# Editing a minibinder against a fibronectin type-III domain-containing protein

The target is a fibronectin type-III domain-containing protein from Saprolegniaceae.

Target sequence: MAVAPPRCVGRTEVSIDMEIDEFSNEVSYVFQYKQPHEKWDDAVAVVAPQPRAILDDLNPTCTYHIRVQATTKATGAVAYSEAVAVDTEVPGCTPSPTCTIL

Starting binder sequence: NMLRYMQDALLVLRKLIEKNYSKKKKRDKLTNIISLLERLAKNANEKDKIIFNELIIIVEDLRDKIDKVSEKEAKETAQKVYDMLKKVYESQ

Predicted starting complex, target first:
Amino acid sequence: MAVAPPRCVGRTEVSIDMEIDEFSNEVSYVFQYKQPHEKWDDAVAVVAPQPRAILDDLNPTCTYHIRVQATTKATGAVAYSEAVAVDTEVPGCTPSPTCTIL
Amino acid sequence: NMLRYMQDALLVLRKLIEKNYSKKKKRDKLTNIISLLERLAKNANEKDKIIFNELIIIVEDLRDKIDKVSEKEAKETAQKVYDMLKKVYESQ
Repeated sequence: MAVAPPRCVGRTEVSIDMEIDEFSNEVSYVFQYKQPHEKWDDAVAVVAPQPRAILDDLNPTCTYHIRVQATTKATGAVAYSEAVAVDTEVPGCTPSPTCTIL
Repeated sequence: NMLRYMQDALLVLRKLIEKNYSKKKKRDKLTNIISLLERLAKNANEKDKIIFNELIIIVEDLRDKIDKVSEKEAKETAQKVYDMLKKVYESQ
């Protein structure tokens, strides 16, 4: 199962708003995020029951690596997207996502 | 980006003052503040560099003893750092 990398659709100094492309109700999604030097085992998990979630209470002036864990409900099969790198920053009124696929 | 780094550090300090974080998250936020202060000290004039380096020492000490200090003590130290940094910010 291939999982598209998530997209940053907004951010502030302390939050990153993420969206899952091609969201399926047959799949359970969890965002995982960490700082670059941390291990994925230590990443923070945010359950995404909808195709969008806000990663909040983040450190300002900081890069986060973000990926999606997708679990197929029927089989329990687990897949991970490629990670993206997003910096916390104050974008304008309609921020352009700044995502780097790792 | 001196003004931005100061704004960011003040924001994180405000969060530490207003919210009750786990010890792990407090250490994470204090480490972030130290990183911002180090960037400030690197780019500051001689007078401000002294102040930023003093603030780094205070925040590092708090982080080192975070498991042993009370919530009240941690917030009081964060408030002291906030007030000192805000004065530098306002003098810009």

Every structure and outcome here comes from computation, and none has been measured.

## Round 1: p.Tyr21Lys and p.Leu36Met

When p.Tyr21Lys and p.Leu36Met are introduced into the binder, the predicted verdict for binding is severe impairment. The binder's loop residue Tyr21 lies against target Asp57 and hydrogen-bonds to it, while Leu36, on the binder's helix 2, only grazes target Thr61. The variant cannot be placed reliably on the target. Losing the tyrosine may be responsible, but the edits are not separated. The starting design remains the parent, the best design so far.

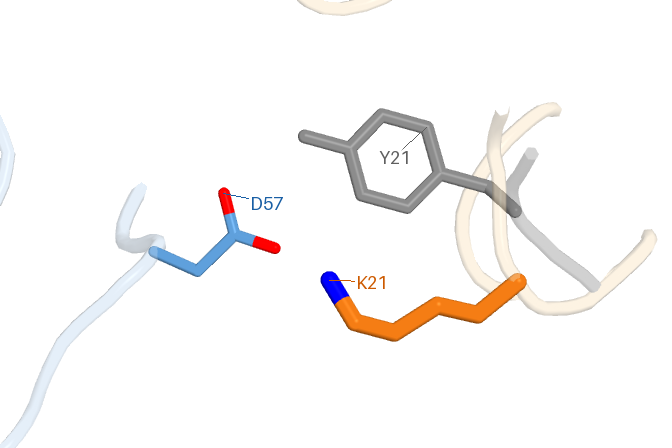
The p.Tyr21Lys edit near target Asp57, with the variant overlaid on the parent's pose, the old side chain gray, the new one orange and the target residue blue. Throughout, dashed lines are the polar contacts of just the one model drawn; the text goes by what most predictions agree on, which may be fewer bonds.

## Round 2: p.Asn32Ser

If p.Asn32Ser is tested, it is expected to come out ahead of the parent. On helix 2, binder Asn32 rests against target Asn59 and hydrogen-bonds to the backbone of target Pro60. The smaller serine keeps the packing but gives up the hydrogen bond, so the contacts do not explain the gain. Ser32 is carried forward.

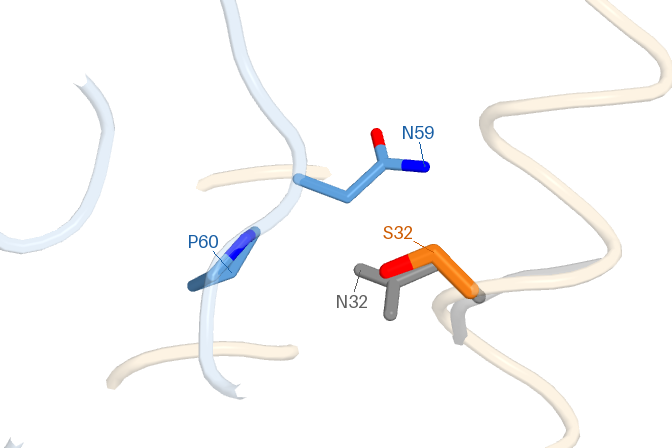
The p.Asn32Ser edit beside target Asn59 and Pro60.

## Round 3: p.Asp8Ser and p.Ser32Glu

For p.Asp8Ser with p.Ser32Glu, the predicted outcome is a large loss of affinity. Binder Asp8, on helix 1, touches target Pro60, hydrogen-bonds to target Thr61 and sits near the like charge of target Glu13. No dependable pose emerges for the variant. Serine should ease that repulsion, whereas a long, charged glutamate may fit poorly where binder Ser32 meets target Asn59. Neither edit can be blamed alone, and both are dropped.

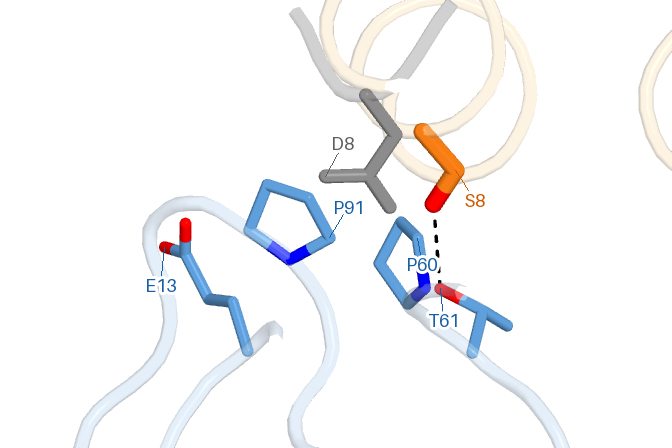
The p.Asp8Ser edit among target Glu13, Pro60, Thr61 and Pro91.

## Round 4: p.Asp8Leu

Carrying p.Asp8Leu, the binder is now predicted to bind the target more readily. Leucine gives up the hydrogen bond to target Thr61 and settles against target Glu13, Pro60 and Pro91. The likely benefit is that it removes an acid from beside another acid while covering nonpolar proline rings.

Elsewhere, binder Tyr5 reaches target Pro91, binder Lys24 pairs with target Glu38, and binder Asp28 adds a backbone hydrogen bond to target Asn59. Target Asp57 loses its salt bridges to binder Lys15 and Lys25 and its packing with binder Tyr21. Leu8 joins Ser32 in the parent.

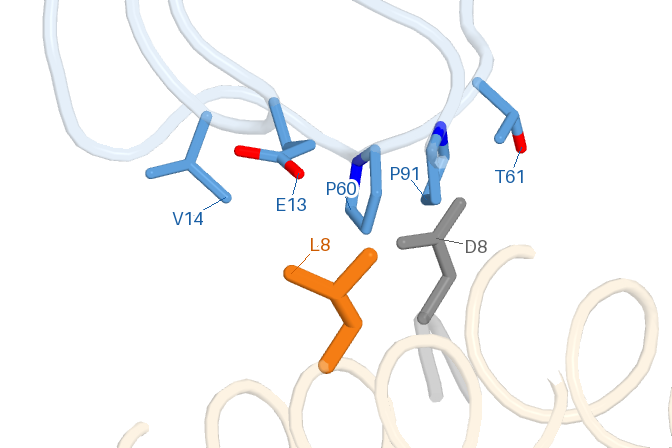
The p.Asp8Leu edit with target Glu13, Val14, Pro60, Thr61 and Pro91.

## Round 5: p.Ser32Phe

After p.Ser32Phe, predicted binding deteriorates sharply versus the parent. Binder Ser32 fits against target Asn59, but with phenylalanine the binder finds no trustworthy placement. The aromatic ring is plausibly too bulky for this spot. Ser32 stays.

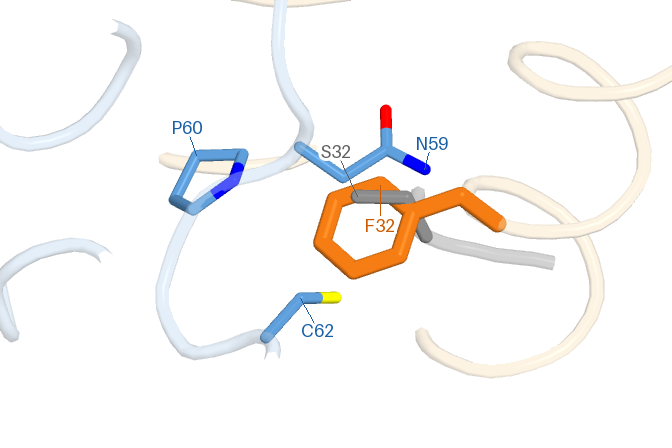
The p.Ser32Phe edit near target Asn59, Pro60 and Cys62.

## Round 6: p.Arg4His

With p.Arg4His in place, predicted binding falls steeply. Binder Arg4, on helix 1, forms a salt bridge with target Glu13 and leans on target Pro91. Histidine, shorter and mostly uncharged, keeps the proline contact but offers the glutamate only a hydrogen bond. Binder Lys15 and Tyr21 regain contacts with target Asp57 without making up the loss, suggesting that positive charge at position 4 matters. The edit is discarded.

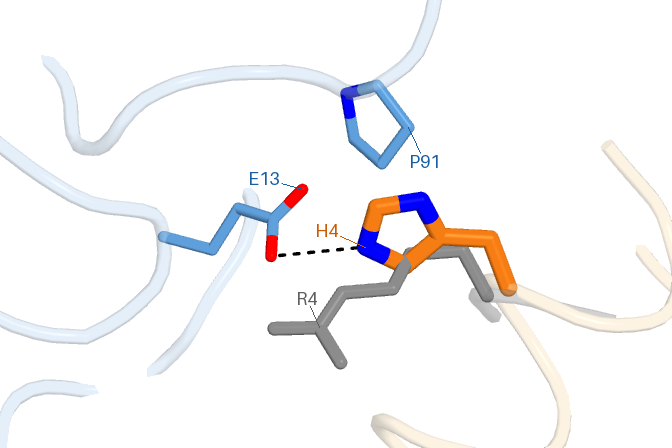
The p.Arg4His edit beside target Glu13 and Pro91.

## Round 7: p.Tyr21Arg and p.Lys29His

Introducing p.Tyr21Arg and p.Lys29His brings a computed verdict of greatly impaired binding. From helix 2, binder Lys29 forms a salt bridge with target Asp57 and hydrogen-bonds to that residue's backbone and to target Asn59. His29 retains only the bond to Asn59. At binder position 21, arginine replaces tyrosine's hydrogen bond to Asp57 with a salt bridge.

Binder Lys15 and Lys25 also gain contacts with target Asp57, as does binder Ser32 with the backbone of target Pro60. The placement of a charge may therefore matter more than simply having charges nearby, although either edit could cause the loss. The parent is unchanged.

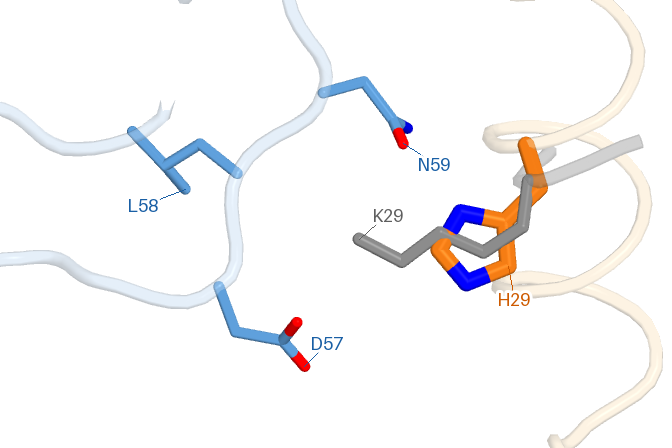
The p.Lys29His edit with target Asp57, Leu58 and Asn59.

## Round 8: p.Arg4Lys and p.Ser32Asn

Tested together, p.Arg4Lys and p.Ser32Asn are predicted to come out ahead of the parent. Binder Lys4 preserves arginine's salt bridge to target Glu13 and its contact with target Pro91. The restored binder Asn32 touches target Pro60 as well as Asn59, and again hydrogen-bonds to the proline's backbone.

Binder Lys15, Tyr21 and Lys25 recover the target Asp57 contacts lost in round 4, while the contacts gained then by binder Lys24 and Asp28 disappear. Since serine is preferred in round 2, the gain may come from Lys4, or asparagine may suit the altered surroundings. Both edits are carried forward.

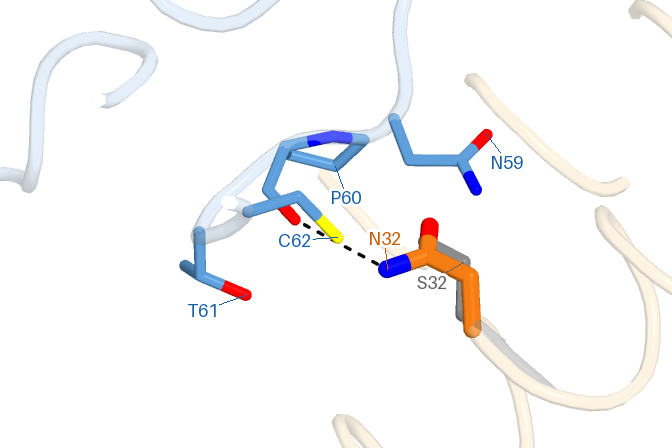
The p.Ser32Asn edit beside target Asn59, Pro60, Thr61 and Cys62.

## Round 9: p.Arg39Lys

For p.Arg39Lys, the prediction is essentially no change in affinity. Binder Arg39, on helix 2, has no lasting contact with the target, and lysine merely brushes target Thr61. Exchanging positive residues at the margin seems to matter little, and the parent keeps Arg39.

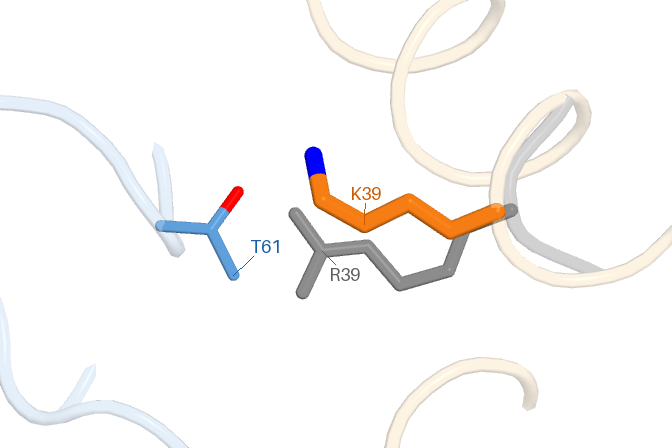
The p.Arg39Lys edit near target Thr61.

## Round 10: p.Asp28Ser and p.Ile33Thr

Bearing p.Asp28Ser and p.Ile33Thr, the binder is expected to engage the target more readily. Binder Asp28, on helix 2, hydrogen-bonds to target Gln35 and Asn59 but lies close to target Glu38. Serine keeps those bonds, adds a backbone hydrogen bond to Asn59 and removes the like charge. Binder position 33 makes no consistent target contact before or after. Relief of repulsion is a reasonable explanation, though a contribution from Thr33 cannot be excluded. Both edits enter the parent.

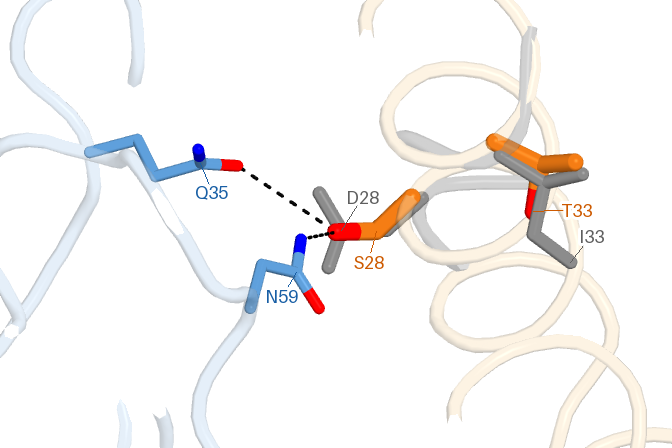
The p.Asp28Ser and p.Ile33Thr edits with target Gln35 and Asn59.

## Round 11: p.Lys29Tyr

Following p.Lys29Tyr, modelled binding deteriorates greatly versus the parent. Tyrosine hydrogen-bonds to target Asp57 and its backbone, but cannot supply lysine's salt bridge, and packing replaces the hydrogen bond to target Asn59. Binder Tyr5 and Tyr21 lose packing against target Thr61 and Asp57, respectively, and binder Lys24 switches from the backbone of target Asp42 to target Glu38. An uncompensated loss of charge beside Asp57 probably contributes. Lys29 stays.

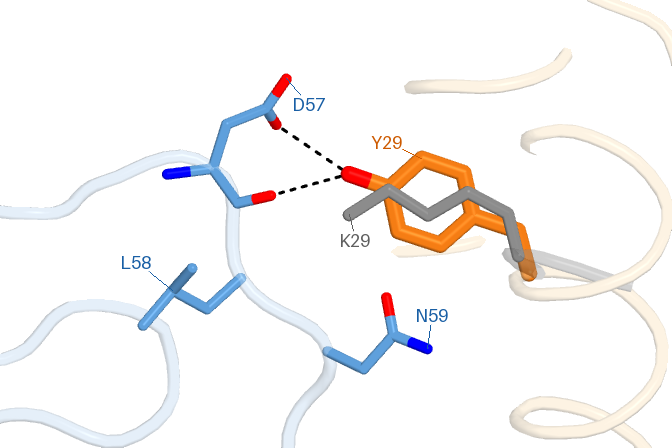
The p.Lys29Tyr edit beside target Asp57, Leu58 and Asn59.

## Round 12: p.Arg39Thr

With p.Arg39Thr in place, predicted binding stays about level. Neither side chain holds a contact with the target, so even removing the charge here appears unimportant. The edit is not kept.

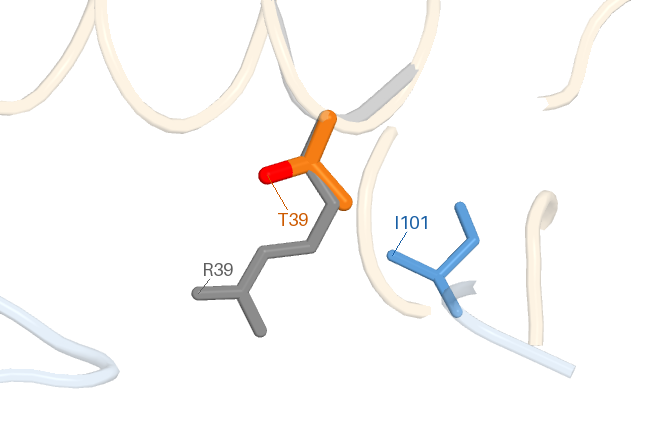
The p.Arg39Thr edit and target Ile101, with the parent overlaid on the variant's pose.

## Round 13: p.Lys15Arg and p.Lys29Met

If p.Lys15Arg and p.Lys29Met are introduced, the predicted verdict for binding is little change. Binder Met29 loses lysine's polar contacts and only skims target Asn59. On helix 1, however, where binder Lys15 scarcely reaches target Asp57, Arg15 lies against it, forms a salt bridge and hydrogen-bonds to the backbone of target Leu58. Binder Lys25 trades its salt bridge with Asp57 for a hydrogen bond to that residue's backbone.

Arginine may compensate by gripping both the acid and the nearby backbone, as Lys29 does, although methionine may also simply be tolerated. The parent is retained.

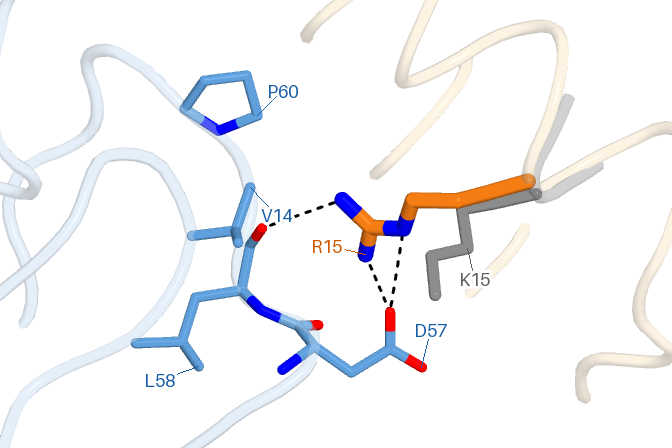
The p.Lys15Arg edit with target Val14, Asp57, Leu58 and Pro60.

## Round 14: p.Val12Ile and p.Asn32Met

If p.Val12Ile and p.Asn32Met are tested, the variant is expected to trail the parent. At binder position 12, on helix 1, isoleucine touches target Pro60 just as valine does. Binder Met32 still lies against target Asn59 and Pro60, but its side chain cannot donate asparagine's hydrogen bond. Serine also gives up that bond in round 2 and fares well, so added bulk at either position may be the better explanation. Both edits are dropped.

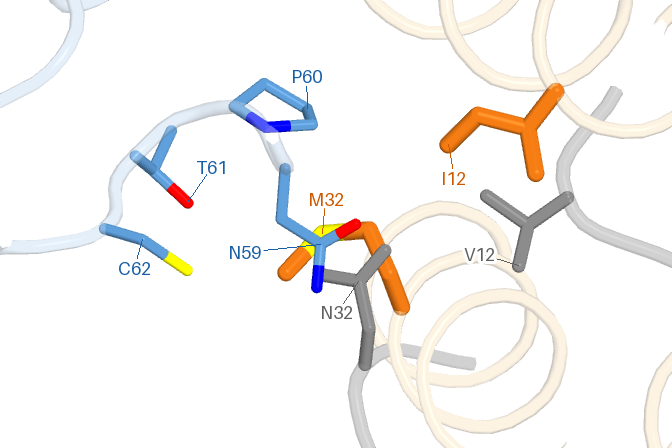
The p.Asn32Met and p.Val12Ile edits near target Asn59, Pro60, Thr61 and Cys62.

## Round 15: p.Lys15Glu

For p.Lys15Glu, the computed outcome is a large loss of affinity. Binder Lys15 makes only glancing contact with target Asp57, but glutamate puts a negative charge close to that acid. Repulsion is the likely cause, and it can act even where direct contact is slight. Lys15 stays.

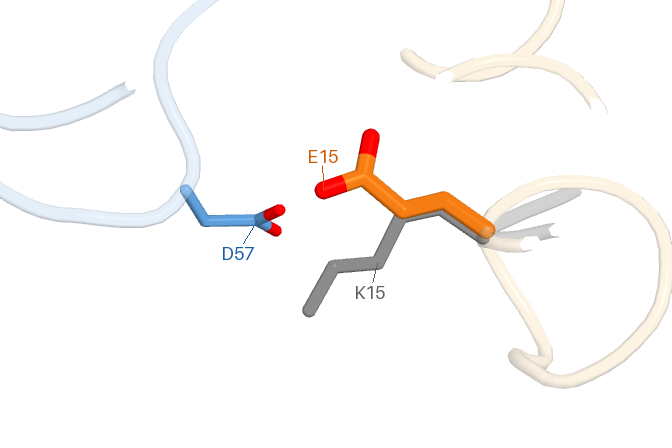
The p.Lys15Glu edit near target Asp57.

## Round 16: p.Leu8Ile and p.Asn32Asp

Carrying p.Leu8Ile and p.Asn32Asp, the binder is predicted to bind far less readily. The variant has no reliable pose, so any explanation rests on the parent's contacts. Isoleucine branches nearer the backbone and may not reproduce the fit of binder Leu8 against target Glu13, Pro60 and Pro91. Aspartate adds negative charge and lacks the amide through which binder Asn32 bonds to the backbone of target Pro60. Either could matter, and neither is kept.

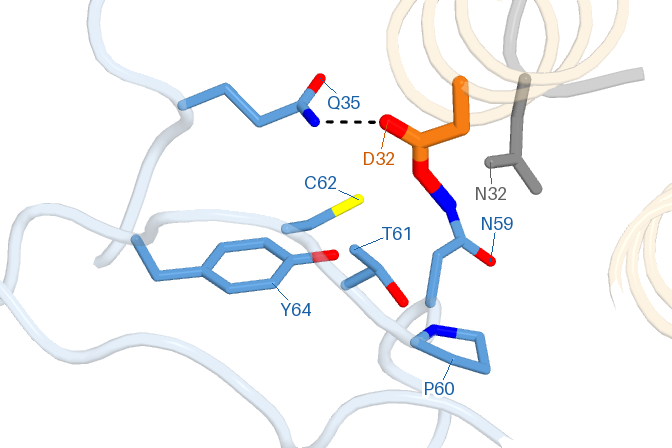
The p.Asn32Asp edit among target Gln35, Asn59, Pro60, Thr61, Cys62 and Tyr64.

## The resulting design: p.Arg4Lys, p.Asp8Leu, p.Asp28Ser and p.Ile33Thr

The best design is the parent established in round 10, with position 32 back at its original asparagine. It is predicted to bind far better than the starting design, and its interface is modelled with confidence.

Final binder sequence: NMLKYMQLALLVLRKLIEKNYSKKKKRSKLTNTISLLERLAKNANEKDKIIFNELIIIVEDLRDKIDKVSEKEAKETAQKVYDMLKKVYESQ

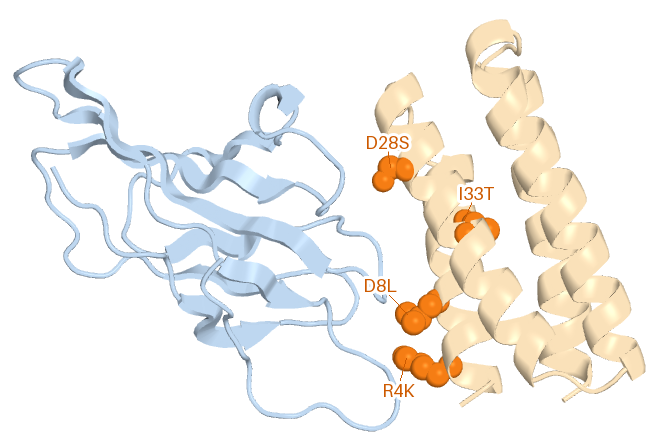
The whole final complex, with the target pale blue, the binder pale orange and the side chains that differ from the start as orange spheres.

## What this target wants from a binder

On helix 1, the predictions favor nonpolar cover for target Pro60 and Pro91, supplied by binder Tyr5, Leu8 and Val12, with the clearest evidence for leucine. They also favor a long, positive side chain at binder position 4 to pair with target Glu13. Histidine is a poor substitute.

Around target Asp57, they favor positive charge and hydrogen-bond donors, provided by binder Tyr21, Lys25 and Lys29. Replacing Lys29 is tolerated only in the variant combining Met29 with Arg15. Near target Asn59, compact, neutral, polar side chains fare best: serine at binder position 28, and asparagine or serine at 32. Binder position 39 appears flexible in what it accepts.

The predictions argue against acids facing the target's acids, most clearly at binder positions 8 and 15 and probably at 28. Bulky or acidic residues at binder position 32 are also best avoided, although among these only phenylalanine is tested alone.